A tyrosine ends the chain of YfaZ, from Oceanospirillales, at the edge of a site built from largely hydrophobic strands and nearby helices. This protein was the target for a 66-residue minibinder with a tyrosine-rich loop and two helices.

Target: MRMLKSMTRAAVAALALAWAAPAFAGGSVDVALTHESIRGEHGAVRAGTAAYLTVGGWYHLDNGQMINAGFHAIDPQNSRPELVAGLGGKTYLFKASGEDTSVAIGLGGFARYQPPNLNGFGGEVQAYYAPQVLAFSSLDQFLDLQVRVSYEVLPQGRLFVGYSHIQADYSDSVAEMDSALTLGFRVRY

Starting binder: DYYYYDYYYYPGSPEDLLKQMLEVMKASLVVFKDMVKKFGLEDDEEIKALVELYEALIEIVEAAVQ

In silico complex, binder last:
């Protein structure tokens, strides 16, 4: 894995950028690995609001790189504490190998379901879709889909195993940027 | 019930966050390896690559905490 050693600086930089938002009330950091990529995301609730903000990055050995930032509305009443869900969108800036640098605004959201009666197990889905009107430059559409099963390993942290699918469609080609089994973790702070 | 977001608070310093990440990563790897053994997937090439990458990430985070 020659490329893993080359990714060390990128991984450290991505983790360091997770420290850049001290003005937020509580948050989480996700790291997800496939056998060829690493993805990081920092999410936080803006204090006193129903706004959940995210920043993230993704790096694949062969298929490209991406950064993103998102804004989501979450349940202001927290009426189901075992379910954390948000609806909104993410802006993506990415380079898929062999294609032009691209920008997309994906609409969608996430849901995390962590009931107390499953002995620490839970699940998560994230889905964002950019139709052609929200896909810029030479991009026709964009899909970012993450599905995970999680398990509480410590009070502040969860392991997850899942599947990552990231796809960018262009007029003459489809760039399947990621489509693989994931192993990762989330830390709540 | 409108106070969900008012009950969040920051845990501490960036160094404390890295230490929490390291604890979660190590605990997660133990659990994942146990699952791999129980499902008989120890020889799967994708699973082996994931474990290797995860172990390398633990080493990187350990160095950053030093």
């Amino acid at each position: 894995m020659r490329m893993l050693k080359s990714m060390t600086r990128a991984a450290v930089a991505a983790l360091a950028l997770a420290w850049a938002a001290p003005a937020f009330a509580g948050g989480s950091v996700d790291v997800a690995l496939t056998h060829e990529s690493i993805r990081g995301e920092h999410g936080a609730v803006r204090a006193g609001t129903a706004a959940y903000l995210t920043v993230g990055g993704w790096y694949h050995l062969d298929n490209g790189q991406m950064i993103n930032a998102g804004f989501h509305a979450i349940d202001p009443q927290n009426s189901r504490p075992e379910l954390v869900a948000g609806l909104g969108g993410k802006t993506y800036l990415f380079k898929a190998s062999g294609e032009d640098t691209s920008v997309a605004i994906g609409l969608g959201g996430f849901a995390r379901y962590q009931p107390p009666n499953l002995n620490g197990f839970g699940g998560e889905v994230q889905a964002y879709y950019a139709p052609q009107v929200l896909a810029f430059s030479s991009l026709d559409q964009f899909l970012d889909l993450q599905v995970r099963v999680s398990y509480e390993v410590l009070p502040q942290g969860r392991l997850f195993v899942g599947y990552s699918h990231i796809q960018a469609d262009y007029s003459d080609s489809v760039a399947e940027m990621d489509s693989a089994l994931t192993l990762g973790f989330r830390v709540r702070y | 019930d409108y106070y969900y977001y008012d009950y969040y608070y920051y845990p501490g310093s960036p160094e404390d966050l890295l230490k929490q990440m390291l604890e979660v990563m190590k605990a997660s790897l133990v659990v994942f390896k146990d699952m791999v053994k129980k499902f008989g997937l120890e020889d799967d090439e994708e699973i082996k690559a994931l474990v290797e990458l995860y172990e390398a990430l633990i080493e990187i985070v350990e160095a950053a905490v030093q």

All structures and binding changes here were computed with a model that assesses predicted interfaces, and none was measured. Each step made substitutions in the parent, the best design up to that point, and was compared with it.

## Step 1: position 10

Substituting Y to R at position 10 left predicted binding about the same. In the binder's loop, the tyrosine had rested on target P22 and Y189, whereas arginine found no stable partner. Those ring contacts appeared dispensable, and the starting design remained the parent.

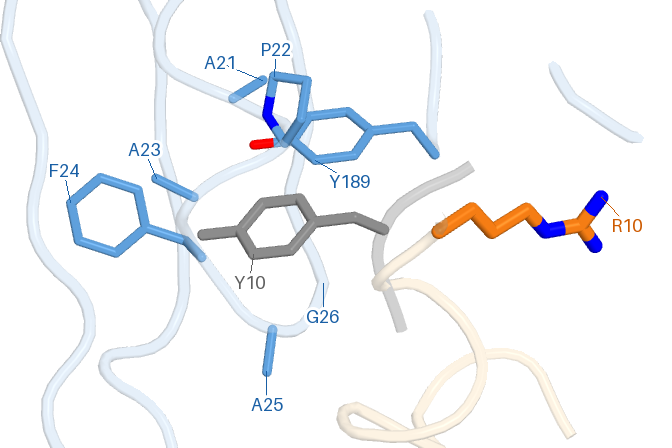
Y to R at position 10 near target P22 and Y189, with the old side chain gray, the new one orange and target residues blue. In every panel, a dashed line is a polar contact in that particular model; the text follows the consensus of the predictions, so the two can differ.

## Step 2: position 17

Predicted binding was stronger with L to F at position 17, in the first helix. Leucine had reached only target Y189. Phenylalanine kept that contact and added A18, A21, V29 and V187, so the larger ring probably filled a hydrophobic space between the target's helix and strands. This design became the parent.

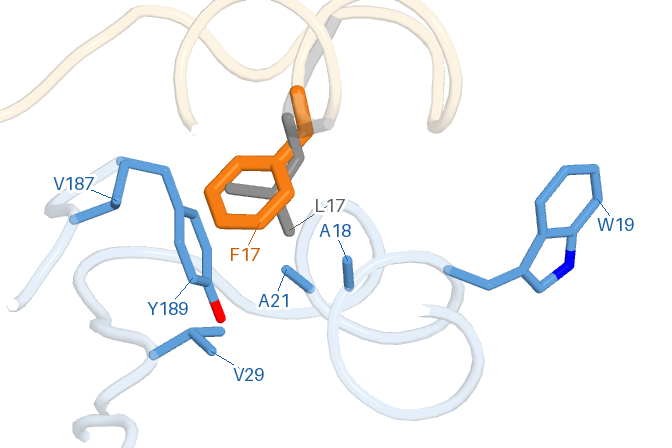
L to F at position 17, with target A18, A21, V29, V187 and Y189.

## Step 3: positions 54 and 56

Y to F at position 54 and A to D at position 56, both in the second helix, gave what was expected to be a stronger binder. F54 lay against target L33, L183 and F185, as tyrosine had, but without a hydroxyl to accommodate among nonpolar groups. D56 met target L4, where alanine had had no lasting contact. Either could have contributed, and both were carried forward.

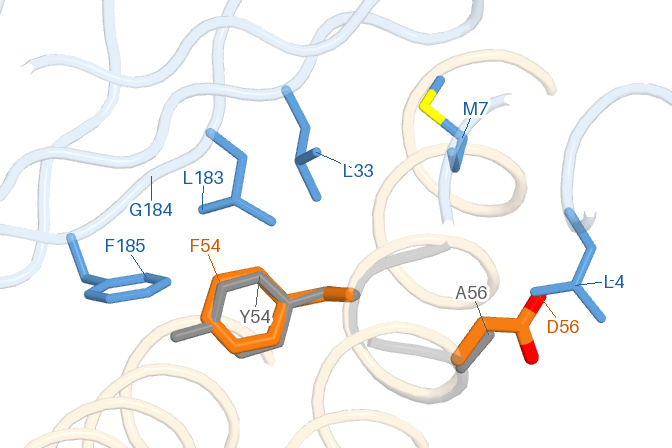
Y to F at position 54 and A to D at position 56, with target L4, L33, L183 and F185.

## Step 4: position 50

Changing L to S at position 50 weakened predicted binding. From the second helix, leucine had nestled against target L33, T34, L181 and L183. Serine only grazed the area and no longer reached L181. A small polar group was probably a poor cover for these leucines, so L50 stayed.

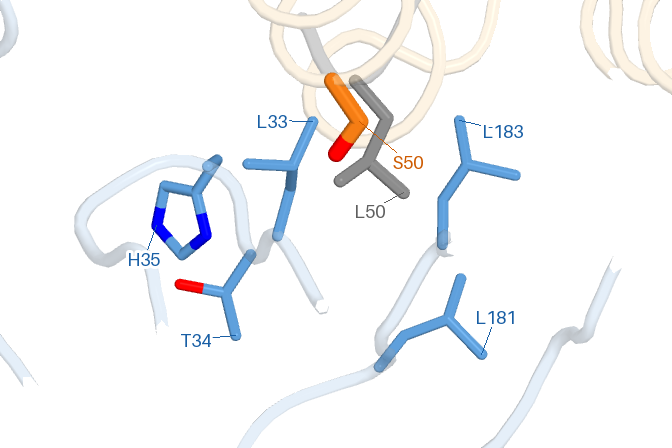
L to S at position 50, with target L33, T34, L181 and L183.

## Step 5: position 5

Y to H at position 5 made no clear difference to predicted binding. This loop tyrosine had touched target G27, S28, V84 and R188 and hydrogen-bonded to R112. Histidine held none of these, and the binder shifted. The tyrosine had had other partners in the starting design, suggesting a loop with no settled placement. The parent was retained.

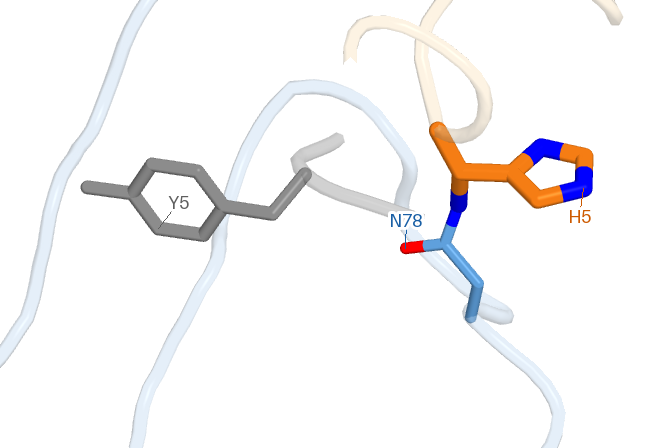
Y to H at position 5 near target N78, with the old binder superimposed on the new pose.

## Step 6: positions 2 and 8

With Y to L at position 2 and Y to F at position 8, predicted binding was essentially unchanged. Binder Y2 had had no regular partner, and leucine merely brushed target V45. The ring at position 8 moved from target R188 to Y189. The loop seemed to trade contacts without profit, and neither substitution was kept.

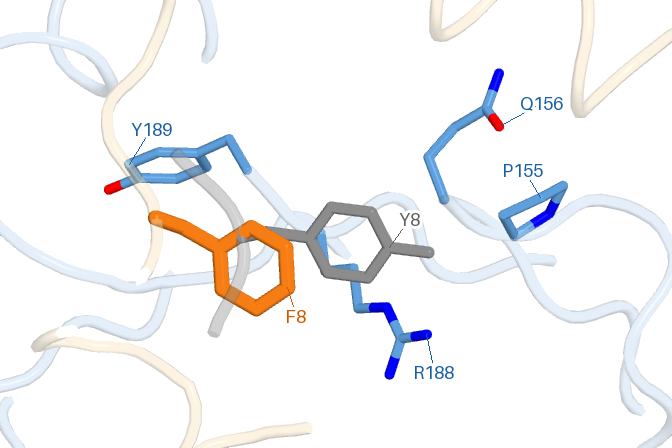
Y to F at position 8, with target R188 and Y189.

## Step 7: position 14

Predicted binding held level after P to Y at position 14. Proline, early in the first helix, had leaned on target W19. Tyrosine did too, while adding A18 and a hydrogen bond to the backbone of target L15. Binder M35, however, lost target F121, Y151 and L159, which may have offset the gain. Proline stayed.

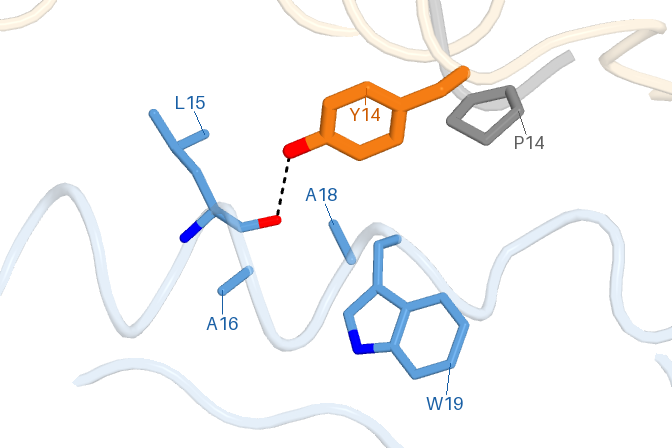
P to Y at position 14, with target L15, A18 and W19.

## Step 8: positions 6 and 50

The pair D to L at position 6 and L to M at position 50 was expected to bind about as well as the parent. The new loop leucine settled on target V45, which aspartate had only skimmed, and the pose shifted. Methionine gave up target L33, kept T34, L181 and L183, and added H35 and T182. Another large hydrophobe thus seemed acceptable at position 50, although it was not tested alone. The pair was dropped.

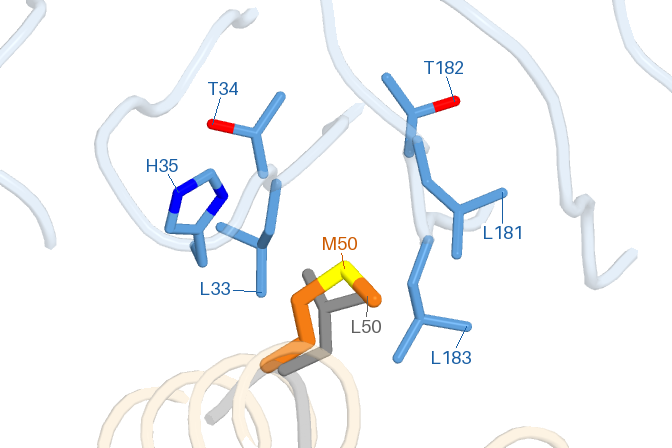
L to M at position 50, with target T34, H35, L181, T182 and L183.

## Step 9: position 8

Y to H at position 8 had little effect on predicted binding. Tyrosine had lain against target R188, while histidine made no persistent contact. As in step 6, this loop position appeared to contribute little, and the parent stood.

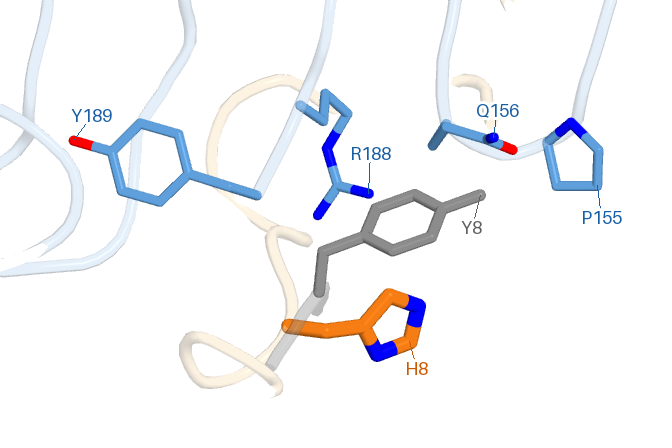
Y to H at position 8, with target R188 and Y189.

## Step 10: positions 20 and 21

Q to N at position 20 together with M to E at position 21 made predicted binding much weaker. In the first helix, the shorter asparagine still touched target Q156 but lost glutamine's hydrogen bond to it. Glutamate took methionine's place against target F185 and V187, putting a carboxylate on a surface with nothing to pair its charge. That was a plausible major cost, but the two effects could not be separated. Both substitutions were discarded.

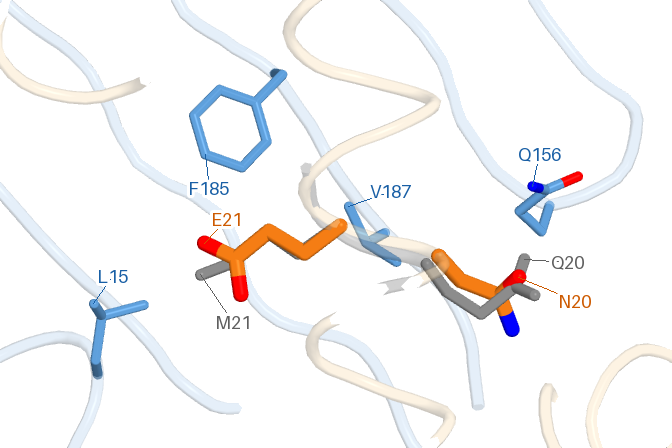
Q to N at position 20 and M to E at position 21, with target Q156, F185 and V187.

## Step 11: position 53

The design with L to N at position 53 was expected to be a stronger binder. Leucine, in the second helix, had contacted target M3, M7 and H35. Asparagine kept M3 and hydrogen-bonded to the backbone of target T34 and H35. Loops often leave backbone groups available, and satisfying these probably outweighed the lost packing. This became the new parent.

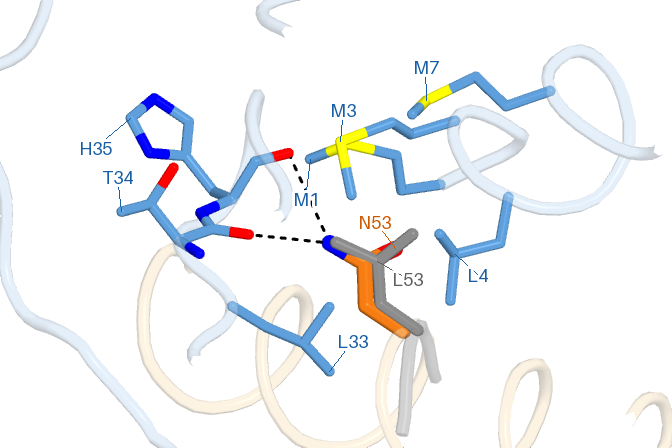
L to N at position 53, with target M3, M7, T34 and H35.

## Step 12: position 10

Y to M at position 10 produced no appreciable change in predicted binding. In this parent, the tyrosine only glanced off target F24, A25 and Y189. Methionine sat more closely against W19 and Y189, yet, like arginine earlier, brought no advantage. The position seemed tolerant, and tyrosine was kept.

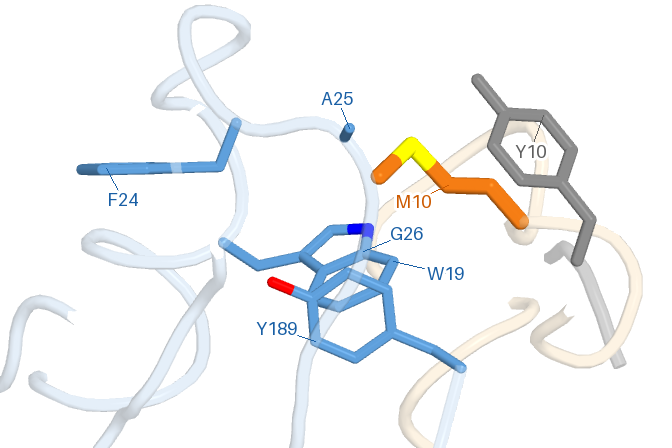
Y to M at position 10, with target W19, F24, A25 and Y189.

## Step 13: position 24

Predicted binding was weaker for V to M at position 24. Midway along the first helix, valine had fitted against target Q156, G157, F185 and V187. Methionine kept G157 and V187 but exchanged the others for V153, L154 and R158, while binder A27 lost target V153. The longer side chain probably disturbed a close fit, so valine remained.

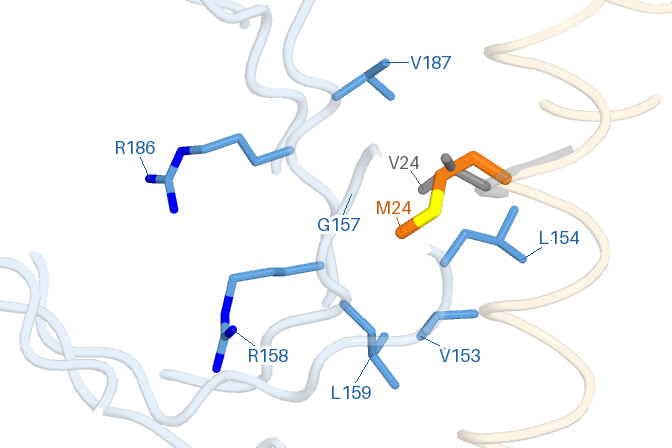
V to M at position 24, with target V153, L154, G157, R158 and V187.

## Step 14: position 9

After Y to D at position 9, predicted binding was much as before. The loop tyrosine had rested on target Q156 and Y189, and aspartate scarcely reached Y189. Binder Y10 moved against that residue, perhaps compensating. The substitution was not adopted.

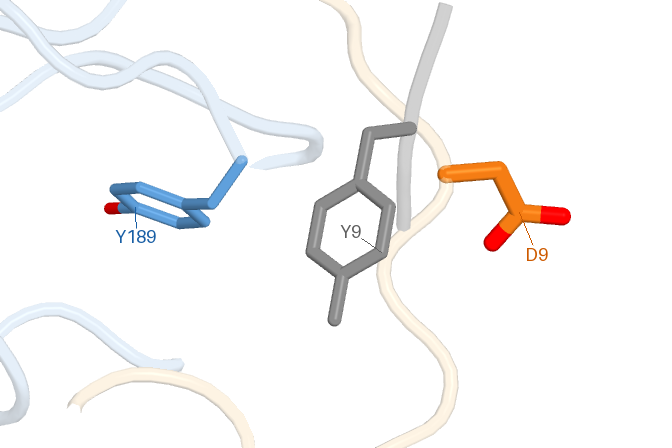
Y to D at position 9 near target Y189, with the old binder overlaid on the new pose.

## Step 15: position 56

D to Q at position 56 neither strengthened nor weakened predicted binding noticeably. Both side chains met target L4, suggesting that this second-helix position did not need a negative charge. The parent kept its aspartate.

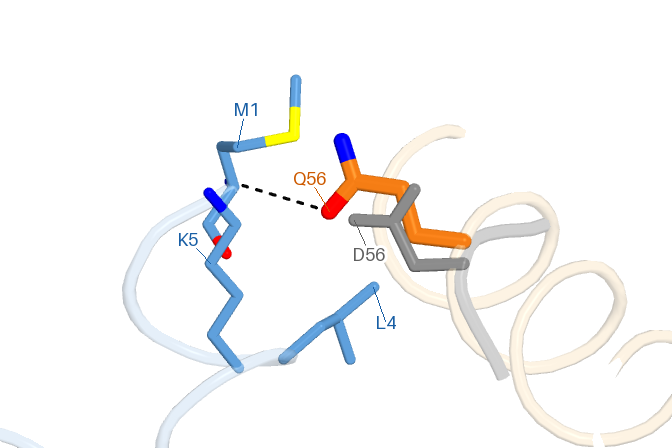
D to Q at position 56, with target M1, L4 and K5.

## Step 16: position 50

L to A at position 50 yielded what was expected to be a far weaker binder. Leucine had spanned target T34, L181 and L183, whereas alanine reached only L183. Since nonpolar alanine and polar serine both fell short, while methionine seemed tolerated, the position apparently needed bulk. Leucine was retained.

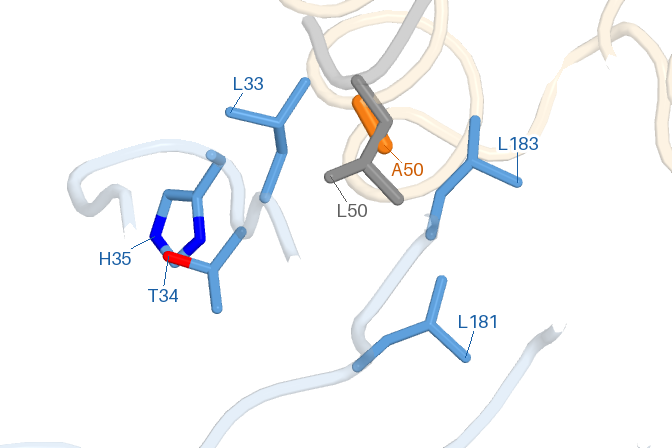
L to A at position 50, with target T34, L181 and L183.

## What the predictions favored

The best design came from step 11 and carried F17, N53, F54 and D56. Its interface was modelled with confidence, and its predicted binding was much stronger than that of the starting design.

Final binder: DYYYYDYYYYPGSPEDFLKQMLEVMKASLVVFKDMVKKFGLEDDEEIKALVENFEDLIEIVEAAVQ

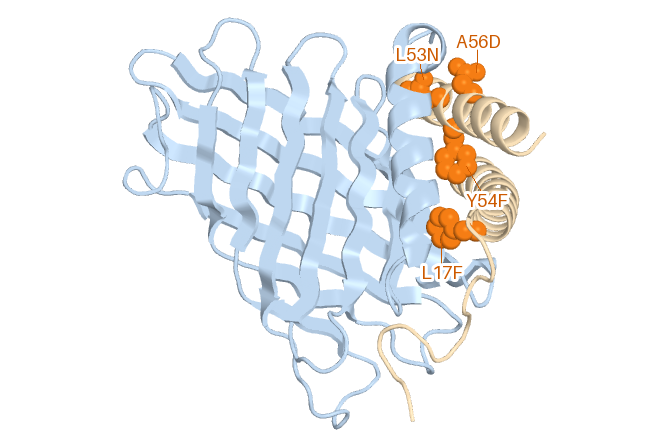
The whole final complex, with the target pale blue, the binder pale orange and side chains that differ from the start as orange spheres.

The predictions favored hydrophobic side chains sized to each part of the target's strands. Binder position 17 preferred an aromatic ring among target A18, V29, V187 and Y189. Position 24 suited compact valine beside target G157, and position 50 needed a large hydrophobe over target L181 and L183. Binder M21 and F54 both covered target F185, although neither position was varied alone. Binder V31, F32 and M35 extended the nonpolar face but went untested.

Polar groups were favored where they had partners, most clearly binder N53 at the backbone of target T34 and H35, and possibly binder Q20 at target Q156. The tested positions in the tyrosine-rich loop, along with 14 and 56, were tolerant. The changes to avoid were shrinking position 50, lengthening position 24 and, judging from a paired substitution, placing a charge at position 21 while shortening position 20.